Scientist: The target is a MaoC-like domain-containing protein from Actinomycetota, and the binder is an 86-residue minibinder.

Target sequence: MSHAKTLFLEDLPVGSVLTSSARTISAQDIADYCVLSGDHNPLHTDDEWVRANTPFRERIAHGLLVLGASSGTPCPEMDALLIIAYLSESRDFKAPTYPGEAITTTWTVTENRPSRSKPDRGIVRMAVACTKDDGTVVQTGEDVLLVGRRPA

Starting binder sequence: MSYLDDEEELEALKLALRIYMAAALRLPKGSERREHTLRIVANIVKRIVKIQGGKIEKKIKEEIEAFLRKMGGKRARDLVWNTANQ

Folding the sequences together gives this model.
Amino acid sequence: MSHAKTLFLEDLPVGSVLTSSARTISAQDIADYCVLSGDHNPLHTDDEWVRANTPFRERIAHGLLVLGASSGTPCPEMDALLIIAYLSESRDFKAPTYPGEAITTTWTVTENRPSRSKPDRGIVRMAVACTKDDGTVVQTGEDVLLVGRRPA
Amino acid sequence: MSYLDDEEELEALKLALRIYMAAALRLPKGSERREHTLRIVANIVKRIVKIQGGKIEKKIKEEIEAFLRKMGGKRARDLVWNTANQ
């Protein structure tokens, strides 16, 4: 079984850009997130209600489901990064995601700051954009991560 | 469909454009992920052109041209501008 090489704070200098592969948000993902989160709002469950009460053509994914799906797993570099913790997440939600649509996420490192008091860690701040295949911007925002440093 | 008015969407598209162009330049030449990212760039440009009435702001056009010079080759240039004219 091969092992992916772990990435550390030192591997993400300011200006680094990471891009995910496409991730499809399925109707089943939306249904599962309703159960997981307890958020059964008709925006996410009821196409007839949505068409009658909103400009949307059908149910839409929860914004937080799309945020969660965008975090890390479709990107080998993000998956390999020694993330100790997410410290902050912010997102501006800019467009709906319909069932079956795919998103791609890109991170740009805007700050890389070794801890002054803890030699094993530091902060990575990244601007984030989530975009559909047709070019629609779904989310923009910022991820702030506590990341491990390479062992001495 | 965007939640945003045209001016707000244009600003989001400009931000996304810059990020995705930078991403494409860092991905390995010939890779599927680079090709996918370039296609997203092309579709962002198409949306910008649509919002701006079939033309594109000079500064943004200059940024796109600089990107295309760095990508090299005719293929990336054709993909972006042919998509934008659809």
């Amino acid at each position: 079984m091969s092992h992916a090489k772990t990435l550390f704070l030192e591997d993400l200098p300011v200006g680094s850009v990471l891009t995910s592969s496409a991730r499809t948000i399925s109707a089943q993902d939306i249904a599962d997130y309703c159960v997981l989160s307890g958020d059964h709002n008709p925006l996410h469950t009821d196409d007839e209600w949505v068409r009658a009460n909103t400009p949307f053509r059908e149910r839409i994914a929860h914004g937080l489901l799309v945020l969660g799906a965008s975090s890390g797993t479709p990107c080998p570099e993000m998956d390999a990064l020694l993330i100790i913790a997410y410290l902050s997440e912010s997102r501006d939600f800019k467009a709906p995601t319909y069932p079956g649509e795919a998103i791609t996420t890109t991170w740009t490192v805007t700050e890389n700051r070794p801890s002054r008091s803890k030699p094993d860690r530091g902060i990575v701040r990244m601007a984030v954009a989530c975009t559909k295949d047709d070019g629609t911007v779904v989310q923009t925002g910022e991820d702030v991560l506590l990341v491990g440093r390479r062992p001495a | 469909m965007s939640y945003l008015d045209d001016e707000e969407e244009l600003e989001a598209l400009k931000l996304a454009l810059r990020i995705y162009m930078a991403a494409a330049l860092r991905l390995p030449k010939g890779s599927e992920r680079r090709e996918h990212t370039l296609r997203i760039v092309a579709n962002i440009v198409k949306r910008i052109v649509k919002i701006q009435g079939g033309k594109i702001e000079k500064k943004i056009k200059e940024e796109i041209e600089a990107f295309l010079r760095k990508m090299g080759g005719k293929r990336a240039r054709d993909l972006v501008w042919n998509t934008a004219n659809q």

Where do the two meet?

Colleague: The site centres on threonine-rich strands of the target, carrying T19, T104, T106, T108 and T131, and takes in nearby loops. The binder's first two helices lie against those strands, with helix 2 reaching the target loop from D133 to V137. The binder's N-terminal loop rests on a patch formed by target F56 and F93 through P96. All the structures and binding outcomes here come from a prediction model, and none is measured.

Scientist: What does R47S do, in the binder's helix 2?

Colleague: R47 lies against target G135 and T136 and hydrogen bonds to T136. With serine, predicted binding is far weaker. The model cannot place this variant reliably, so there are no new contacts to read, but serine is probably too short to reach that loop. The starting sequence remains our working design, the one each variant is built on and compared with.

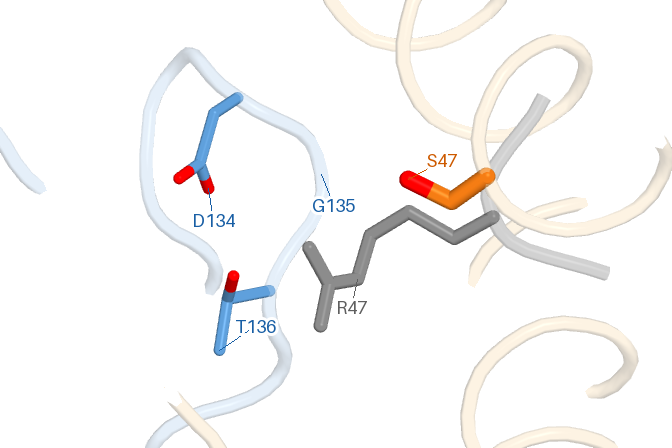
R47S near target D134, G135 and T136, with the old side chain in gray, the new one in orange and target residues in blue. These views use one predicted model apiece and draw its polar contacts as dashes; only those that persist from model to model count as bonds in the text.

Scientist: And R26K, in helix 1?

Colleague: The arginine touches target S16 and V17. This variant comes out about level in the prediction and is not kept. Lysine still meets V17 and hydrogen bonds to the backbone of target G15, so either long, positive side chain seems to serve.

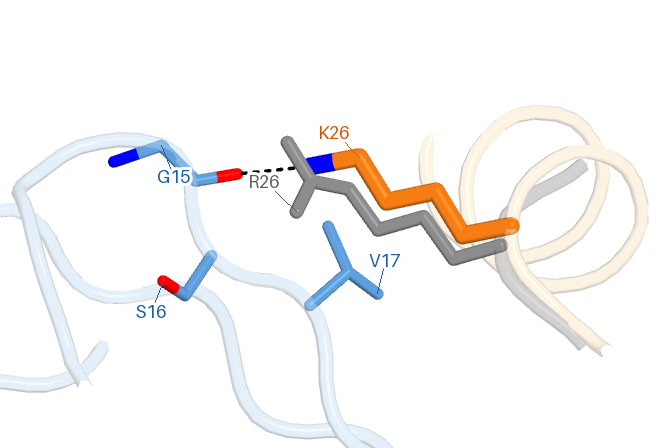
R26K beside target G15, S16 and V17.

Scientist: What about Y20A/N43R?

Colleague: Y20, in helix 1, contacts target T104, T106 and T131, with hydrogen bonds to T131 and the backbones of T104 and A129. N43, in helix 2, touches target D134 and bonds to the backbone of D133. The pair is expected to be a much weaker binder and is dropped. No dependable arrangement of the complex emerges. Removing the ring may leave a hollow, and arginine may crowd the loop, but their effects cannot be separated.

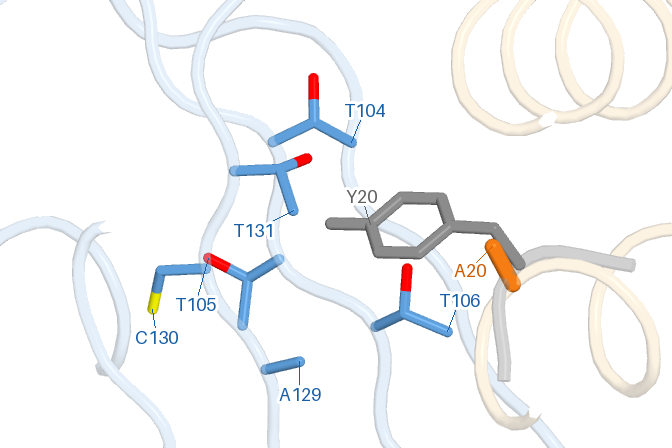
Y20A facing target T104, T106, A129 and T131.

Scientist: How does D78E/A84L fare?

Colleague: Both positions are in helix 4, with no lasting contact to the target. Predicted binding is essentially unchanged, and the working design stays. Binder H36 picks up a contact with target T104, but neither new side chain engages the target, which probably explains the indifference.

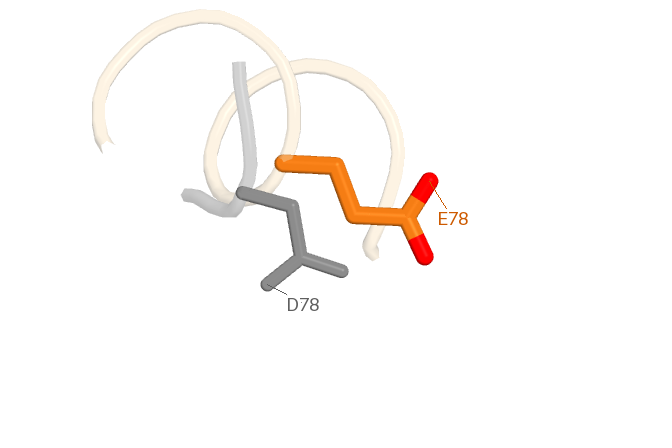
D78E, with no target residue near enough to be drawn.

Scientist: What happens with I19Q, in helix 1?

Colleague: The isoleucine rests on target T106. This variant comes out ahead in the prediction and becomes the working design. Glutamine hydrogen bonds to target T108, and binder A23 and L27 settle against target T19, although binder S2 loses its bond to the backbone of target K94. An amide plausibly suits these threonines because it can pair with their hydroxyls, which isoleucine cannot do.

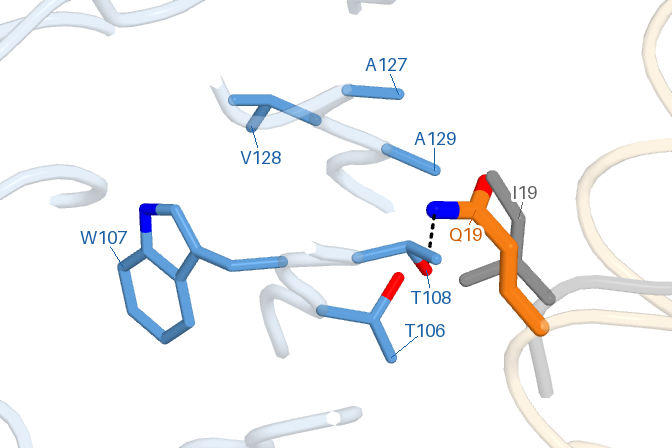
I19Q among target T106, T108, A127 and A129.

Scientist: With Q19 in place, what does R47S do?

Colleague: The arginine still lies along target G135 and T136, bonding to T136. By the model, the serine variant is far less likely to bind, so R47 stays. Serine only grazes target D134 and G135, which supports the idea that this position needs reach.

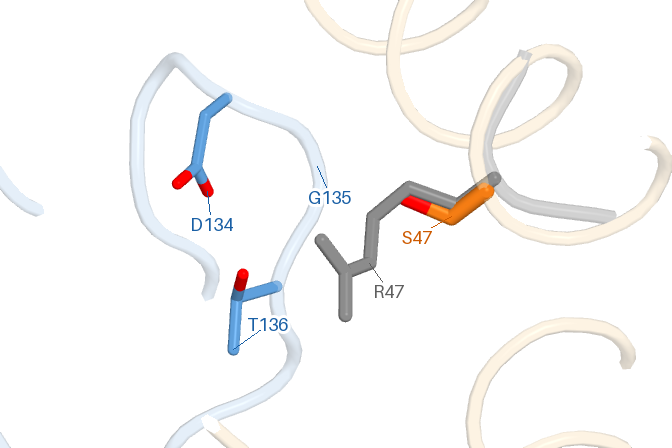
R47S next to target D134, G135 and T136.

Scientist: And I44Q, in helix 2?

Colleague: I44 sits against target G135. The prediction hardly moves, and the mutation is left out. Glutamine covers the same glycine, while binder S2 and Y20 regain bonds to the backbones of target K94 and A129, respectively. The amide itself finds no hydrogen-bond partner on the target, which may be why it adds nothing.

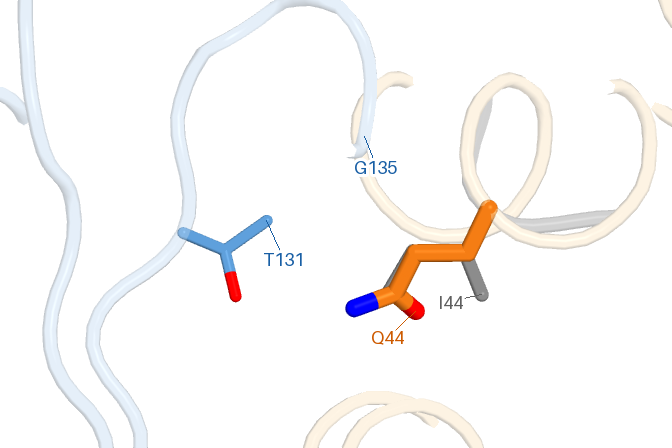
I44Q beside target T131 and G135.

Scientist: What comes of Y20W/A22V?

Colleague: Y20 contacts target T104, T106 and T131, bonding to T131 and the T104 backbone. A22, also in helix 1, touches target V17. Predicted binding is weaker, so neither mutation is kept. Tryptophan spreads onto target T19 and T105 and keeps the T131 bond but not the backbone one, while valine stays on V17. Binder S2 and R33 gain hydrogen bonds, but A23, L27 and H36 lose contacts. The added bulk may push those neighbours off the surface.

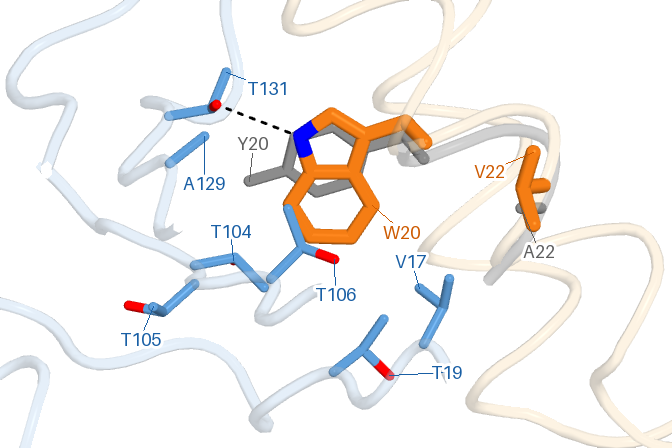
Y20W/A22V against target V17, T19, T104, T106 and T131.

Scientist: What about Y3F/I44L?

Colleague: Y3, in the N-terminal loop, nestles against target F56 and F93 through P96, and its backbone bonds to that of K94. I44 touches target G135. The variant falls behind in the prediction and is set aside. Both new residues keep the old contacts, while at target K94 binder S2 gains a bond and binder A12 loses contact. That doesn't clearly explain the result or single out either mutation.

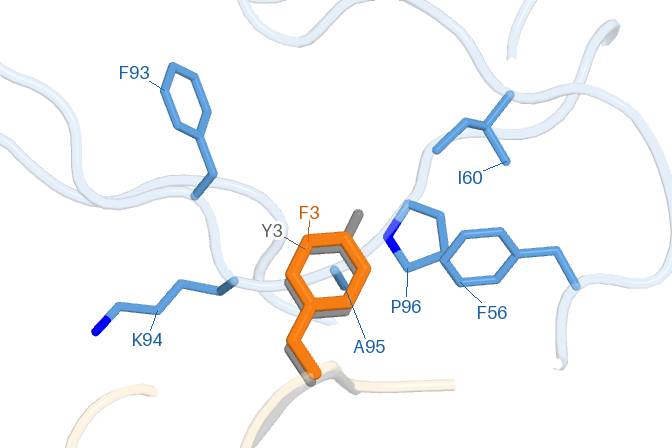
Y3F with target F56 and F93 through P96.

Scientist: And I40V, in helix 2?

Colleague: In the working design, I40 leans on target D133. The valine variant is expected to be a weaker binder, so isoleucine stays. Valine touches target T131 instead, and binder S2 and Y20 gain bonds to the target backbone. Perhaps the smaller side chain fills the space less well, in a way those bonds don't repay.

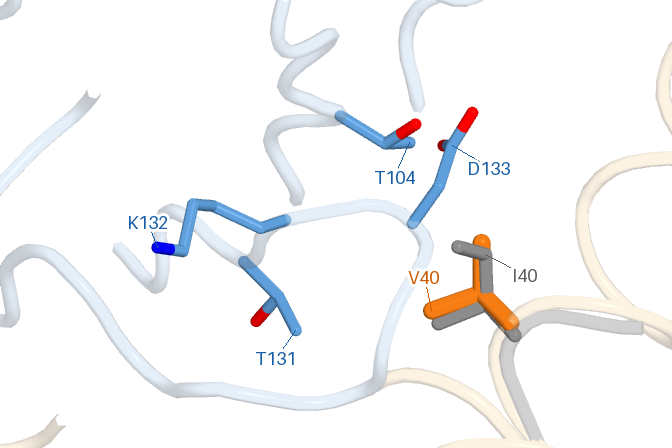
I40V near target T104, T131 and D133.

Scientist: What does N43T do?

Colleague: N43 bonds to the backbone of target D133 and touches D134. By the model, the variant is about as likely to bind, and it is not adopted. Threonine retains both interactions and adds a bond to the backbone of target G135. Either small polar residue seems able to meet this loop.

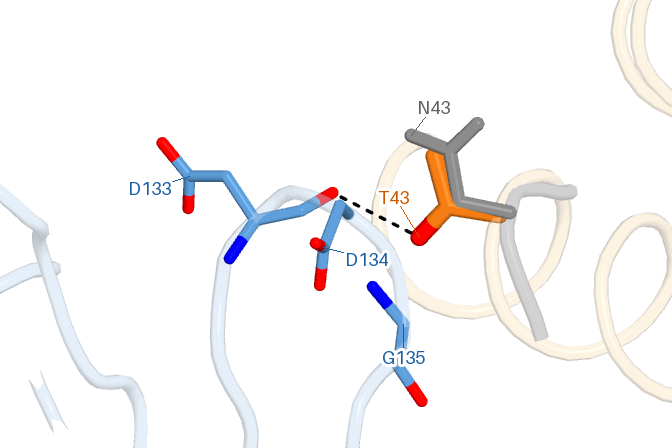
N43T alongside target D133, D134 and G135.

Scientist: How about S2W, in the N-terminal loop?

Colleague: At this stage the serine only brushes target K94 and A95. Tryptophan comes out behind in the prediction and is discarded. It lies on target K94 and V137, but binder L4 and A12 both lose contact with K94, so the large ring may be displacing useful neighbours.

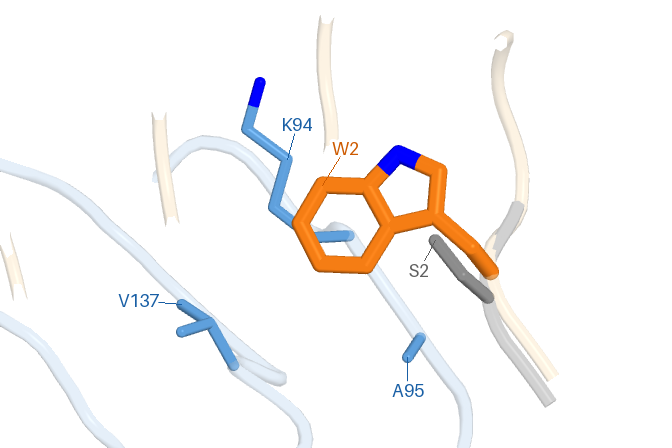
S2W near target K94, A95 and V137.

Scientist: What happens with Y20H?

Colleague: The tyrosine spans target T104, T106 and T131, with bonds to T131 and the T104 backbone. Predicted binding is stronger with histidine, which joins Q19 in the working design. It rests on T104 and T106 without those bonds. Meanwhile binder L15 reaches target A129 and T140, and Q19 adds a bond to target T106. Binder L27 leaves target T19, and binder R33 gives up target P76 and a salt bridge to E77. A smaller ring may let helix 1 seat better, outweighing those losses.

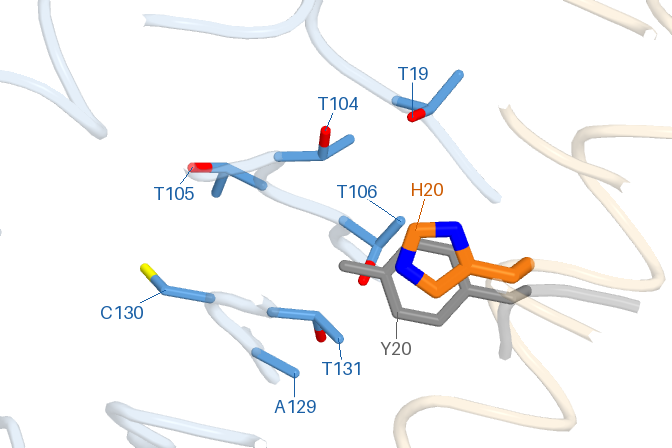
Y20H facing target T104, T106, A129 and T131.

Scientist: And Y3M/R33L?

Colleague: Y3 covers target F56 and F93 through P96, while R33, in helix 2, bonds to the backbone of target T19. The model makes this variant less likely to bind, and it goes no further. Methionine keeps the backbone bond to target K94 but lies only against P55 and F56, and leucine merely skims target T19 through S21. Losing the ring's broad contact, the arginine's bond or both could account for it.

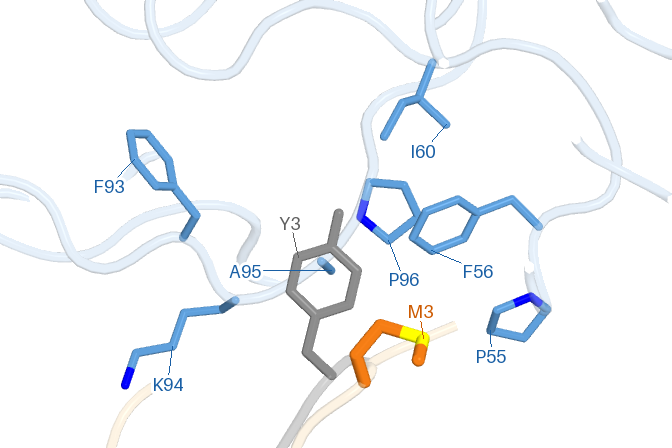
Y3M beside target P55, F56 and F93 through P96.

Scientist: What does A16T do, in helix 1?

Colleague: The alanine makes only faint contact with target A129, T131 and V137. Threonine comes out far behind in the prediction, so A16 stays. The new side chain presses on T131 and V137, while binder L15 loses target A129 and T140 and binder H20 loses target T104. A branched residue probably wedges the helix away from the strands. A lightly touching alanine may have no room to grow.

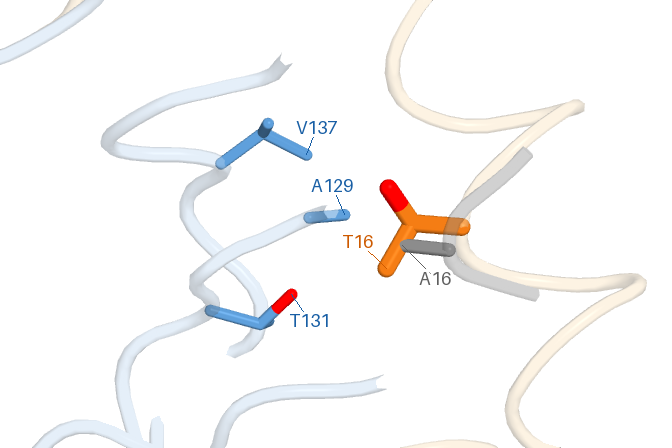
A16T against target A129, T131 and V137.

Scientist: What about I64V?

Colleague: I64 is in helix 3 and has no persistent target contact. Predicted binding is much the same, and isoleucine is retained. Binder R33 gains a contact and H36 loses one, but valine also stays off the target, so trimming here seems to matter little.

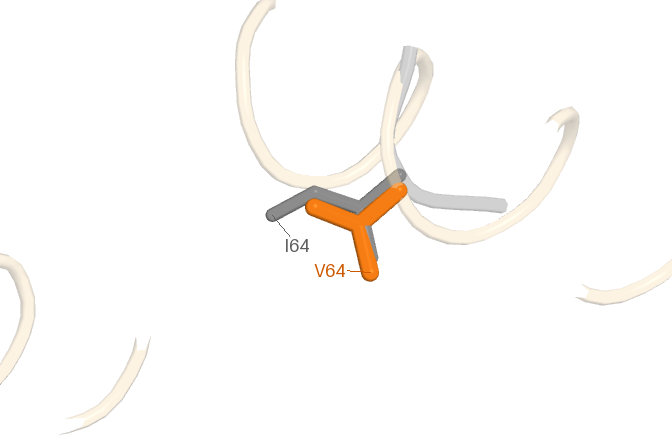
I64V, with no target residue close enough to show.

Scientist: How does Q19F/R33K fare?

Colleague: Q19 now hydrogen bonds to target T106, T108 and the backbone of A127, and R33 to the backbone of target T19. This variant is expected to be a weaker binder and is not carried forward. Phenylalanine covers glutamine's partners plus target A129 but cannot make its bonds, whereas lysine keeps the T19 bond. Binder H20 trades contact with target T104 for a bond to T131, and binder L15 loses target A129. The missing amide is a plausible cause, though the paired change leaves that unproven.

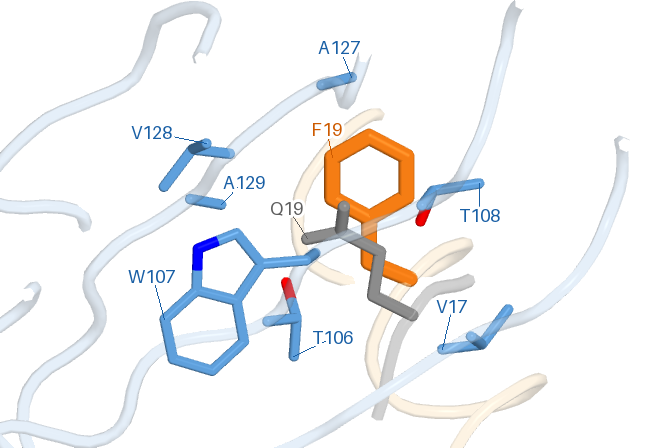
Q19F among target T106, T108, A127 and A129.

Scientist: And Y3F/L4I?

Colleague: Y3 occupies the patch of target F56 and F93 through P96, and its loop neighbour L4 touches target K94. The pair comes out ahead in the prediction, and both enter the working design. The new residues keep the same partners, while binder A12 and H36 lose contacts with target K94 and D133, respectively, so the contacts don't explain the gain. Y3F also belongs to the Y3F/I44L variant that falls behind, so its companion or the background may matter, and neither mutation earns the credit alone.

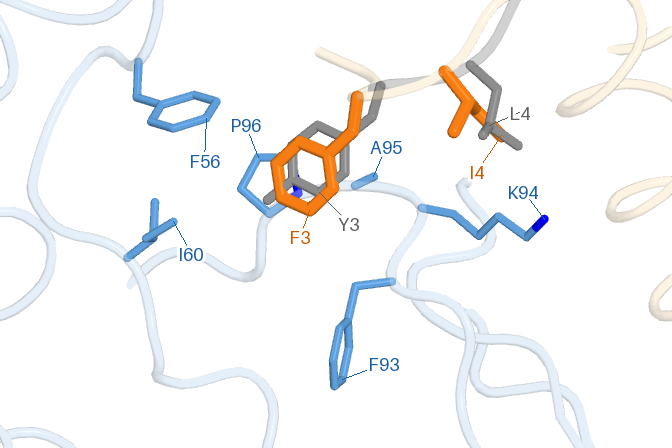
Y3F/L4I with target F56 and F93 through P96.

Scientist: What happens with R33Y?

Colleague: Here R33 hydrogen bonds to the backbones of target T19 and S20. Predicted binding is weaker with tyrosine, so arginine stays. The ring rests on target S21 and makes neither bond. A flexible hydrogen-bond donor probably suits this stretch of backbone better than a rigid ring.

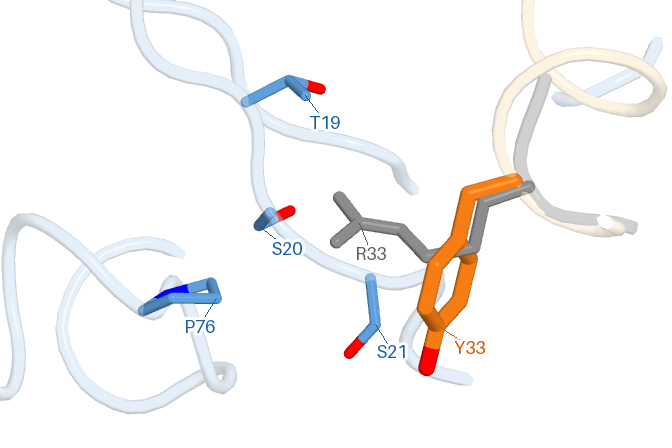
R33Y near target T19, S20, S21 and P76.

Scientist: Which design is best overall?

Colleague: The one carrying Y3F/L4I/I19Q/Y20H. It is expected to be a much stronger binder than the starting design, and its interface is modelled with confidence.

Final sequence: MSFIDDEEELEALKLALRQHMAAALRLPKGSERREHTLRIVANIVKRIVKIQGGKIEKKIKEEIEAFLRKMGGKRARDLVWNTANQ

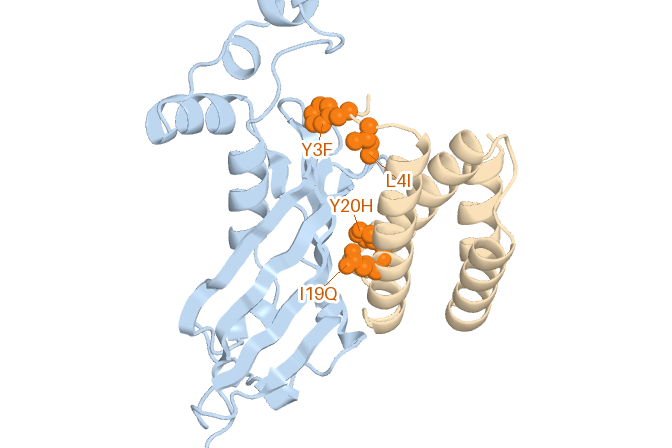
The whole final complex, with the target in pale blue, the binder in pale orange and side chains that differ from the start as orange spheres.

Scientist: So what does this target want from a binder?

Colleague: Against the threonine-rich strands, the predictions favor a closely seated helix 1, with a small alanine at binder position 16, a hydrogen-bonding glutamine at 19 and a compact histidine ring at 20, supported by L15. In the N-terminal loop they favor F3 together with I4, the ring covering the patch around target F56 and the backbone pairing with target K94.

On helix 2, they favor arginine at 47 to reach target T136, a flexible donor at 33 for the backbone around target T19, isoleucine over valine at 40 and a small polar residue at 43. The changes tried in helices 3 and 4 make little predicted difference.

Above all, the predictions argue against shortening R47 to serine, enlarging A16 to threonine and combining Y20A with N43R. They also disfavor the variants with large rings at binder positions 2, 19 or 33, or tryptophan at 20, though some of those carry a second mutation. On this surface, extra bulk seems a poor trade for a hydrogen bond or a neighbour's fit.